Antibody substitutions against a Brevibacterium DUF2795 protein

The target is a DUF2795 domain-containing protein from Brevibacterium: MDPVTRLELVRAISSAFGSTSVSSTQLIEAARTAHARKEVLETLSQVDPDASFRTVRDLWTVFPEMPVDV

The starting antibody Fv, numbered sequentially along each chain: VH: QVQLQQSGTELVMPGASVKMSCKASGYTSTAYVMHWVKQRPGQGLEWIGSIFPLNGGTSHNEKFKGKATLTVDESSSTAYMQLSSLTSEDSAVYFCSRDDLLLDDETYWGQGTSVTVSS VL: DIVLTQSPAILSVSPGERVSFSCRASQNVDTNLHWYQQRTNESPRLIIKYASTLLSGIPSRFSGSGSGTDFTLSINSVESEDIADYYCQQDNGFVSTFGGGTKLELK

Here is the predicted structure of the unmutated complex.
């Protein structure tokens, strides 16, 4: 089973980001719409439901050990 | 390391359009944002807009909507900005700046493209 | 939209003096505030990221502080090579905002 990578995560959630902050709920919805594999959805479910993200790079403070790419 | 090489100086007539380029070399991926920044002589930095090639999304400073068009050719790792309906207010140096979304806080800048619109 | 207000517009100092640059954000940006140096005829150069983290190769006389809305860049002993324009920047990765800049010059 391949680990979730930063590249895979960004691909799954890229549609959620734009000119405004996004919630963890919006990240999960974007990943579902992108048909992300269940491991991506499980990873995003670890995020504090009250969290808000101004930039995709904010996710790396939540997942500091996530590998960049396979 | 990424290096950004921008296209050369442009001397143009009012009312014309210009298209400038910003070519990335080194490590490249589609998980980046390319920003474009304007600087008039003796003035500060002004953000024009950005393009996110992974989903093709663009964002613009409201002042530059309709003025600047941002595109990317991923096969050549080259971002483009086209400025339309040029006036003397568009005479400036234009920088590209690349933010890698996969890495913490790596930002790269091109050397700038000077545009002079004849009066 | 986030507005960054830098003050003063011009700092005139003698070599060896301590200087401080102010940047105020119109709303809370936590520590997502960065500082750029731009020497005449050069591209901007990132010197401080996330309010206080000095980039590699930047002299230790530079420091940054602040969070929320009020931010400060300091040079504890100005050298002639520090003559430049300084900008604060906030971004969310897709949208960016610059302050108006502060020009540092020698007396």
């Amino acid at each position: 089973m391949d680990p979730v990578t930063r590249l895979e995560l960004v691909r799954a959630i890229s549609s959620a980001f734009g000119s405004t902050s996004v919630s963890s709920t919006q990240l999960i919805e974007a990943a579902r719409t992108a048909h992300a594999r269940k491991e991506v959805l499980e990873t995003l479910s670890q995020v504090d439901p009250d969290a808000s993200f101004r930039t995709v790079r904010d996710l790396w403070t939540v997942f500091p050990e996530m590998p960049v790419d396979v | 390391q990424v290096q950004l090489q921008q296209s050369g100086t442009e001397l143009v007539m009012p009312g014309a359009s210009v298209k400038m380029s910003c070519k990335a070399s080194g490590y490249t991926s589609t998980a980046y944002v390319m920003h474009w920044v304007k600087q008039r002589p003796g003035q500060g930095l002004e953000w024009i807009g950005s393009i996110f090639p992974l989903n093709g999304g663009t964002s613009h400073n409201e002042k530059f909507k309709g003025k600047a068009t941002l595109t990317v050719d991923e096969s050549s790792s080259t971002a483009y900005m086209q400025l339309s309906s040029l006036t003397s207010e568009d005479s400036a140096v234009y920088f590209c700046s690349r933010d890698d979304l996969l890495l913490d806080d790596e930002t790269y800048w091109g050397q700038g493209t000077s545009v002079t619109v004849s009066s | 939209d986030i507005v960054l207000t830098q003050s003063p517009a011009i700092l005139s100092v003698s070599p060896g003096e301590r200087v401080s640059f102010s940047c105020r954000a119109s709303q809370n940006v936590d520590t997502n505030l960065h500082w750029y140096q731009q020497r005449t005829n050069e591209s901007p150069r990132l010197i401080i990221k996330y309010a206080s983290t000095l980039l590699s190769g930047i002299p230790s006389r530079f420091s940054g502080s602040g969070s929320g809305t009020d931010f400060t860049l300091s040079i504890n002993s100005v050298e002639s090579e520090d003559i430049a324009d300084y900008y604060c920047q906030q971004d969310n990765g897709f949208v960016s905002t610059f302050g108006g800049g502060t020009k540092l010059e020698l007396k």

Every structure and effect described here is a prediction, and none comes from measurement.

1. What happens when heavy-chain F52Y is paired with heavy-chain L103P? The mutant is expected to be a much weaker binder than the starting design, our reference. Originally, Phe52 in CDR-H2 rests against target Ser14 and Leu103 in CDR-H3 against target Val68. The mutant cannot be placed reliably on the target, so its contacts are unknown. An added hydroxyl could crowd the former site, or proline could distort CDR-H3.

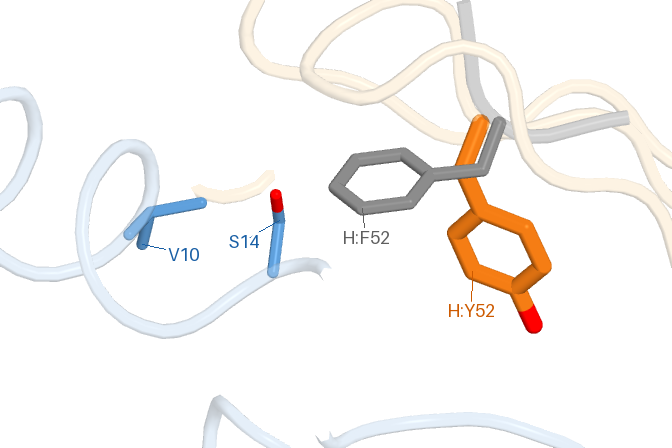
Heavy-chain F52Y near target Val10 and Ser14, with the mutant laid onto the reference pose, the old side chain gray, the new one orange and target residues blue. Throughout, dashed lines are the polar contacts of just the one model drawn; the description keeps to bonds found in a majority of the models.

2. How does the antibody respond to heavy-chain D105N and light-chain F94K? The pair is predicted to weaken binding. Heavy-chain position 105 has no lasting contact with the target in either form. In CDR-L3, Phe94 lies against target Phe17, whereas Lys94 lies against Gly18 instead. Losing an aromatic pairing is a plausible cost, though removing the charge of Asp105 may also matter.

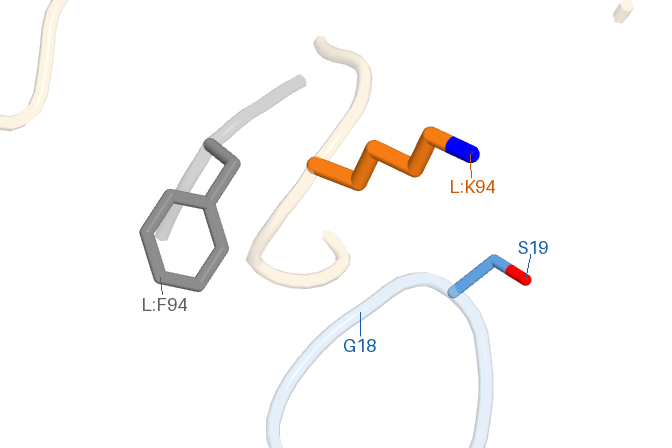
Light-chain F94K beside target Gly18 and Ser19, with the earlier binder laid onto the new pose.

3. What about heavy-chain D100I with light-chain F94W? The modelled interface deteriorates. Asp100 in CDR-H3 only grazes target Arg57, while Ile100 hydrogen-bonds to it through the backbone. Trp94 keeps the contact that phenylalanine makes with target Phe17. These contacts do not explain the decline, although the larger ring or the lost negative charge could contribute.

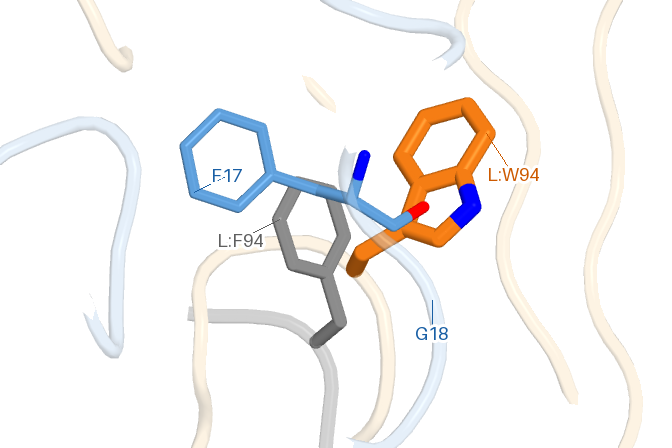
Light-chain F94W with target Phe17 and Gly18.

4. Do heavy-chain D100G and light-chain G93L make a difference? Predicted binding is about the same, and the reference stays. Gly100 forms a backbone hydrogen bond to target Arg57, as isoleucine does, so that bond accompanies no gain in either mutant. In CDR-L3, Gly93 brushes target Thr55 and Arg57, and Leu93 merely brushes Ser14 and Val56. The added side chain apparently finds little to grip.

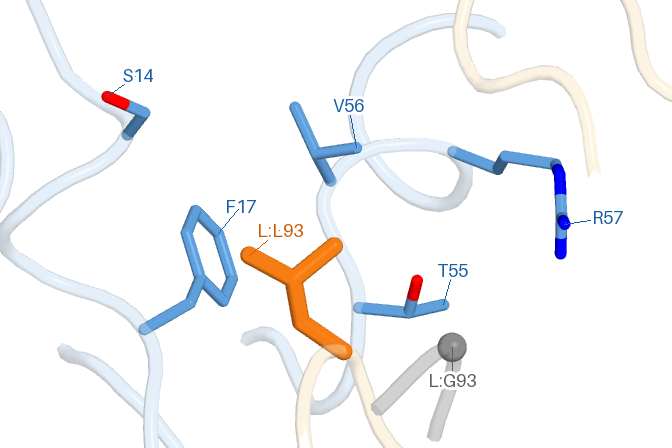
Light-chain G93L among target Ser14, Phe17, Thr55, Val56 and Arg57.

5. Where do heavy-chain L54I and light-chain N92D lead? The modelled interface is essentially no better or worse, so neither is kept. Leu54 in CDR-H2 leans on target Arg11, while Ile54 only skims Val10, Arg11 and Ser14. Asn92 in CDR-L3 leans on target Arg54, but Asp92 has just glancing contact with Ser19, Arg54 and Thr55. Despite the opposite charges, no salt bridge forms.

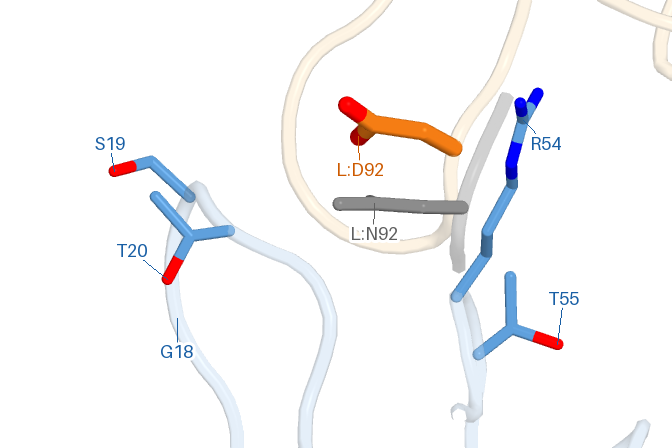
Light-chain N92D near target Ser19, Arg54 and Thr55.

6. What comes of heavy-chain L103I together with light-chain N92L? This mutant is predicted to strengthen binding and becomes the reference. Ile103 preserves the contact with target Val68. Leu92 reaches beyond Arg54 to cover target Ser19, Thr20 and Ser21, probably because a nonpolar side chain can nestle against their carbon atoms. Target Arg54 also gains contact with light-chain Val29 and hydrogen bonds from light-chain Gln90 and the Asp91 backbone. The visible gains cluster around Leu92, but Ile103 may share the credit.

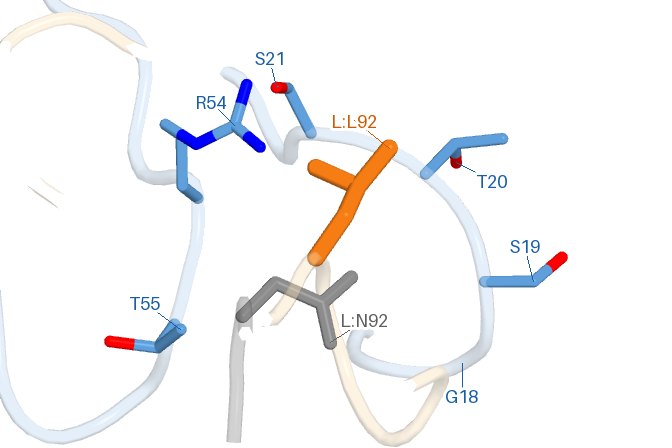
Light-chain N92L with target Ser19, Thr20, Ser21 and Arg54.

7. How do heavy-chain T30P and D99E fare? The modelled interface improves, and both pass into the new reference. In CDR-H1, Thr30 hardly reaches target Arg11, whereas Pro30 sets its nonpolar ring against target Leu7. In CDR-H3, Glu99 retains the salt bridge that aspartate makes with target Arg57, and heavy-chain Asp104 gains a backbone hydrogen bond to that arginine. The hydrophobic contact, the longer acid or both could be responsible.

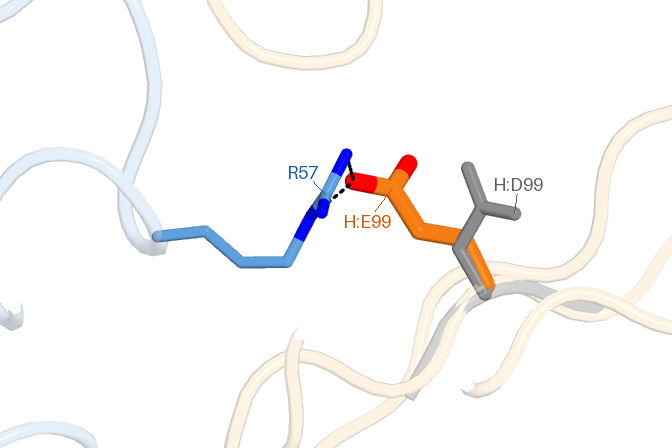
Heavy-chain D99E and target Arg57.

8. What is the effect of heavy-chain L54D and light-chain L92I? Little change in binding is predicted, and the reference stands. Asp54 trades leucine's packing against target Val10 and Arg11 for a salt bridge with Arg11. Ile92 holds target Ser19, Thr20 and Arg54 but lets go of Ser21. Light-chain Asn28 and Asp30 pick up contacts with target Arg54, while heavy-chain Asp104 loses its bond to Arg57. Gains and losses may simply cancel.

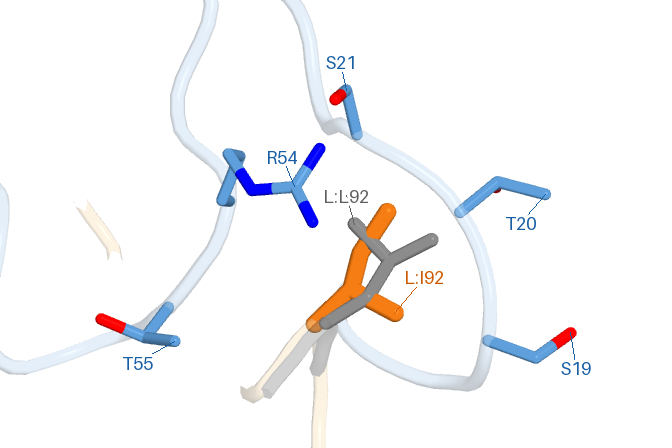
Light-chain L92I beside target Ser19, Thr20, Ser21 and Arg54.

9. What do heavy-chain S59Y and L102I do? The mutant is expected to be a stronger binder and takes over as the reference. Ser59 in CDR-H2 scarcely meets target Gly18, but Tyr59 lies against it, and glycine's exposed backbone may suit a flat ring. Ile102 in CDR-H3 keeps leucine's backbone hydrogen bond to target Arg6 and its packing with Arg6, Leu7, Val10 and Val68. Heavy-chain Asp104 swaps its bond to target Arg57 for a salt bridge with Arg6. Heavy-chain Asn55 also settles against target Ser14, and light-chain Asp30 against Arg54.

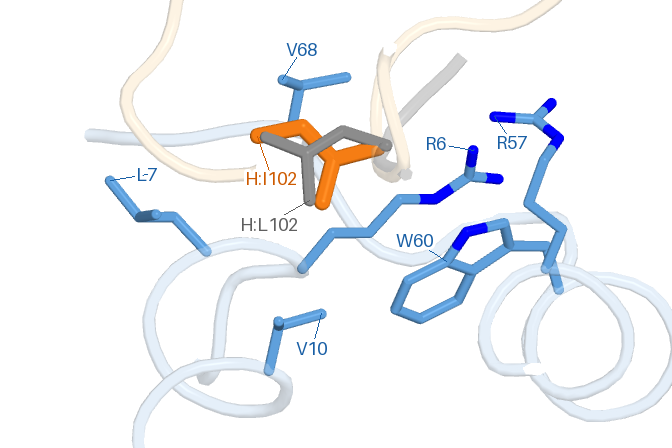
Heavy-chain L102I among target Arg6, Leu7, Val10 and Val68.

10. What follows from heavy-chain F52L and light-chain F94D? Together they are predicted to impair binding severely. Leu52 keeps only a faint contact with target Ser14. By now Phe94 touches target Phe17, Gly18 and Val56 and shares a backbone hydrogen bond with Gly18, but Asp94 just rests against Gly18 and Ser19. Elsewhere, the losses include the salt bridge from heavy-chain Asp104 to target Arg6. Removing both rings probably leaves the interface poorly filled.

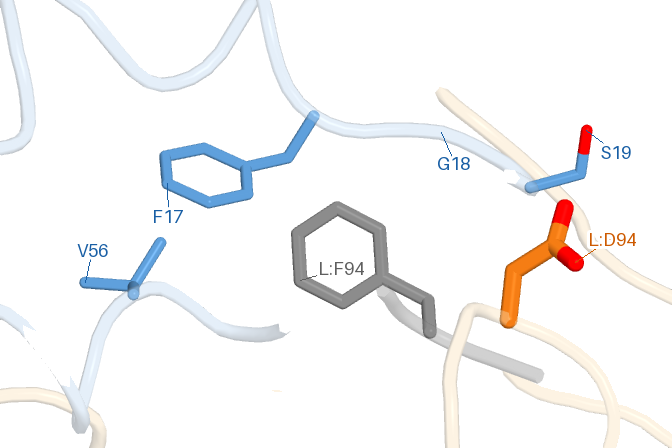
Light-chain F94D near target Phe17, Gly18, Ser19 and Val56.

11. How does the reference take heavy-chain L101F and D105N? Weaker binding is predicted. Phe101 in CDR-H3 keeps leucine's contact with target Val56 and its backbone hydrogen bond to Trp60, and it also reaches Arg57. Position 105 only grazes target Arg57 either way. However, light-chain Asp30 loses contact with target Arg54, and light-chain Asn32 loses its hydrogen bond to Asp58. The bulkier ring may nudge the light chain away, though Asn105 could also play a part.

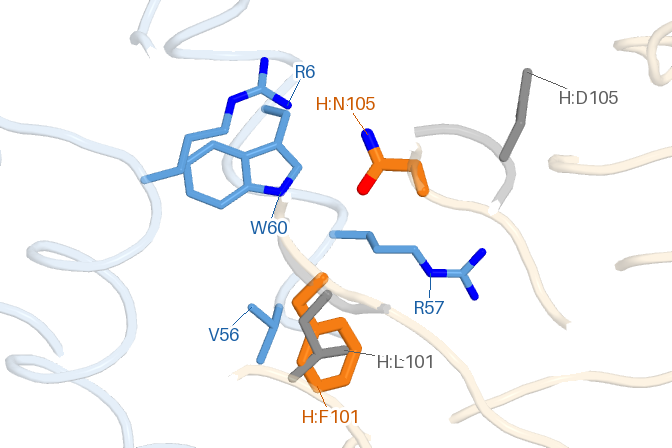
Heavy-chain L101F and D105N with target Arg6, Val56, Arg57 and Trp60.

12. And heavy-chain A31Y with light-chain V29L? The modelled interface deteriorates sharply. In CDR-H1, Tyr31 presses against target Leu7 and Val10, which alanine hardly reaches, and hydrogen-bonds to Arg11. Yet heavy-chain Pro30 comes away from target Leu7, and heavy-chain Asn55 loses its hold on Ser14. In CDR-L1, Leu29 only brushes target Arg54, where valine sits snugly. The larger side chains seem to displace useful contacts.

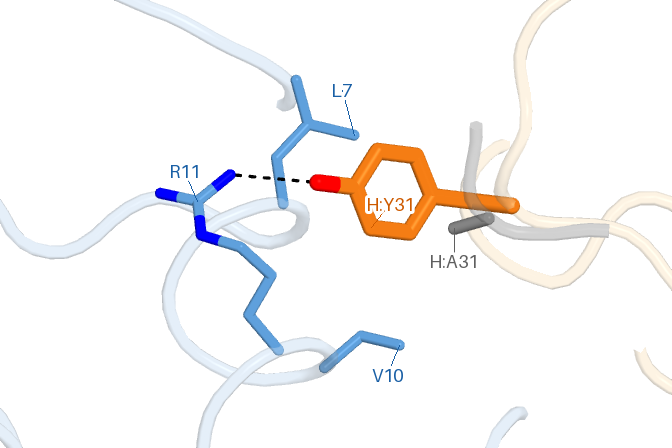
Heavy-chain A31Y beside target Leu7, Val10 and Arg11.

13. What results from heavy-chain Y59G combined with heavy-chain L101F? This mutant is expected to be a far weaker binder. Gly59 gives up the tyrosine's contact with target Gly18, and Phe101 again adds Arg57 to its contacts with target Val56 and Trp60. Light-chain Asp91 parts from target Thr55, and light-chain Phe94 from Val56. The drop exceeds that of the earlier L101F mutant, which suggests Tyr59 matters, although that mutant also carries D105N.

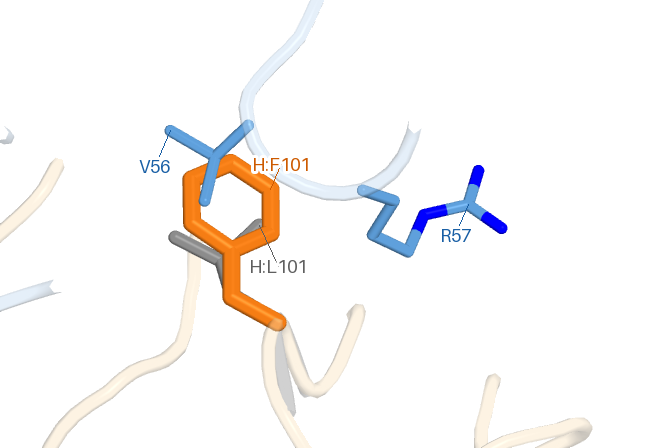
Heavy-chain L101F with target Val56 and Arg57.

14. Do heavy-chain I102V and light-chain Q90E shift the outcome? Predicted binding stays roughly level, and neither is carried forward. The shorter Val102 loses target Leu7 but retains Arg6, Val10, Val68 and the backbone hydrogen bond. In CDR-L3, Glu90 turns glutamine's hydrogen bond with target Arg54 into a salt bridge. The charge pair may offset the lost packing, or both effects may be small.

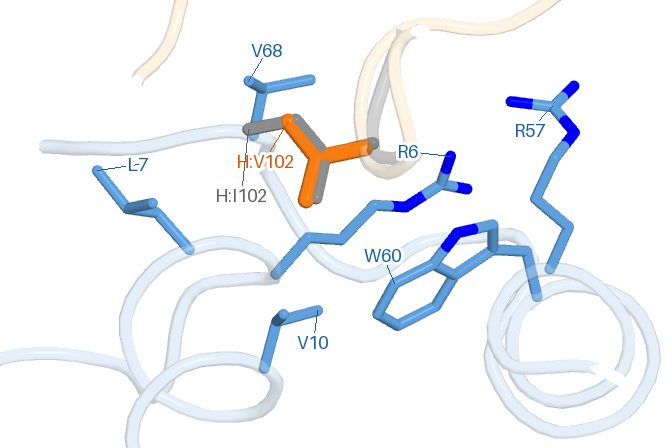
Heavy-chain I102V among target Arg6, Leu7, Val10 and Val68.

15. How does heavy-chain Y27R work alongside light-chain F94D? The combination is predicted to weaken binding. Tyr27 in CDR-H1 skims target Asp69, and Arg27 forms no stable contact despite its complementary charge. Asp94 hydrogen-bonds to target Ser19 but abandons Phe17, Gly18 and Val56. Heavy-chain Asp104 also loses its salt bridge to target Arg6, and light-chain Asn32 its bond to Asp58. A small polar side chain again appears a poor substitute for Phe94.

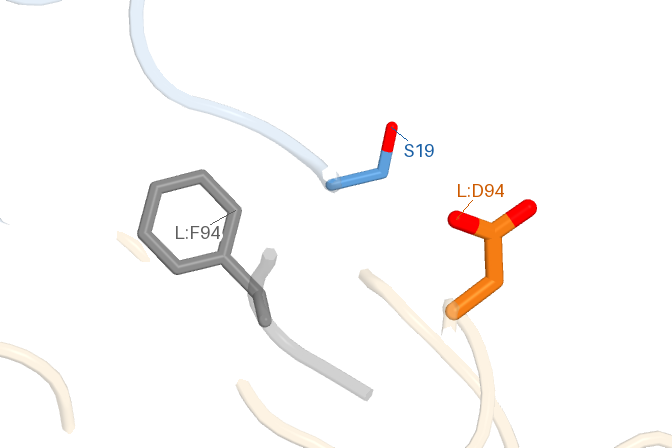
Light-chain F94D and target Ser19, with the earlier binder laid onto the new pose.

The best design overall is mutant 9, which carries heavy-chain T30P, S59Y, D99E, L102I and L103I plus light-chain N92L. Its interface is modelled with confidence, and it is predicted to bind much more strongly than the starting design.

Its sequence is: VH: QVQLQQSGTELVMPGASVKMSCKASGYTSPAYVMHWVKQRPGQGLEWIGSIFPLNGGTYHNEKFKGKATLTVDESSSTAYMQLSSLTSEDSAVYFCSREDLIIDDETYWGQGTSVTVSS VL: DIVLTQSPAILSVSPGERVSFSCRASQNVDTNLHWYQQRTNESPRLIIKYASTLLSGIPSRFSGSGSGTDFTLSINSVESEDIADYYCQQDLGFVSTFGGGTKLELK

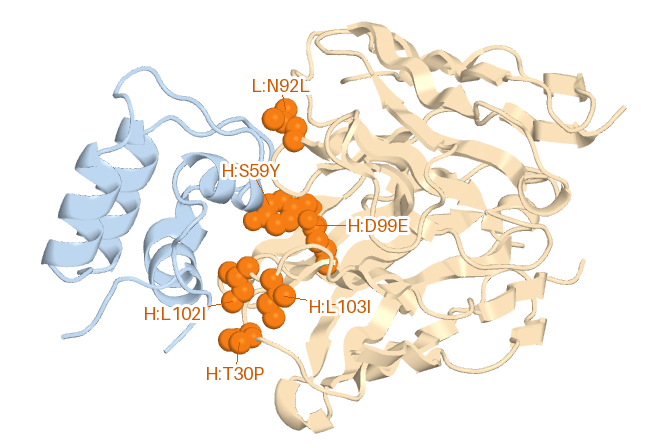
The final complex, with the target pale blue, the binder pale orange and side chains that differ from the start shown as orange spheres.

What does this target want from a binder? Since the substitutions come in pairs, individual preferences remain inferences. The predictions favor aliphatic side chains at heavy-chain positions 101 to 103, covering target Leu7, Val10, Val56 and Val68, with backbone hydrogen bonds to Arg6 and Trp60. They also favor heavy-chain Pro30 against target Leu7, and acids at heavy-chain 99 and 104 facing Arg57 and Arg6. Rings suit target Ser14, Phe17 and Gly18, met by heavy-chain Phe52, light-chain Phe94 and heavy-chain Tyr59. Light-chain position 92 does well with leucine or isoleucine along the target's Ser19 loop, while its neighbors hydrogen-bond to Arg54.

The predictions argue against replacing heavy-chain Phe52 or Tyr59 or light-chain Phe94, since every such mutant does worse. They also discourage extra bulk at heavy-chain 31 and 101 or light-chain 29, proline at heavy-chain 103, and neutralizing heavy-chain Asp105. New salt bridges to target Arg11 or Arg54 bring no net predicted gain in mutants that also give up packing.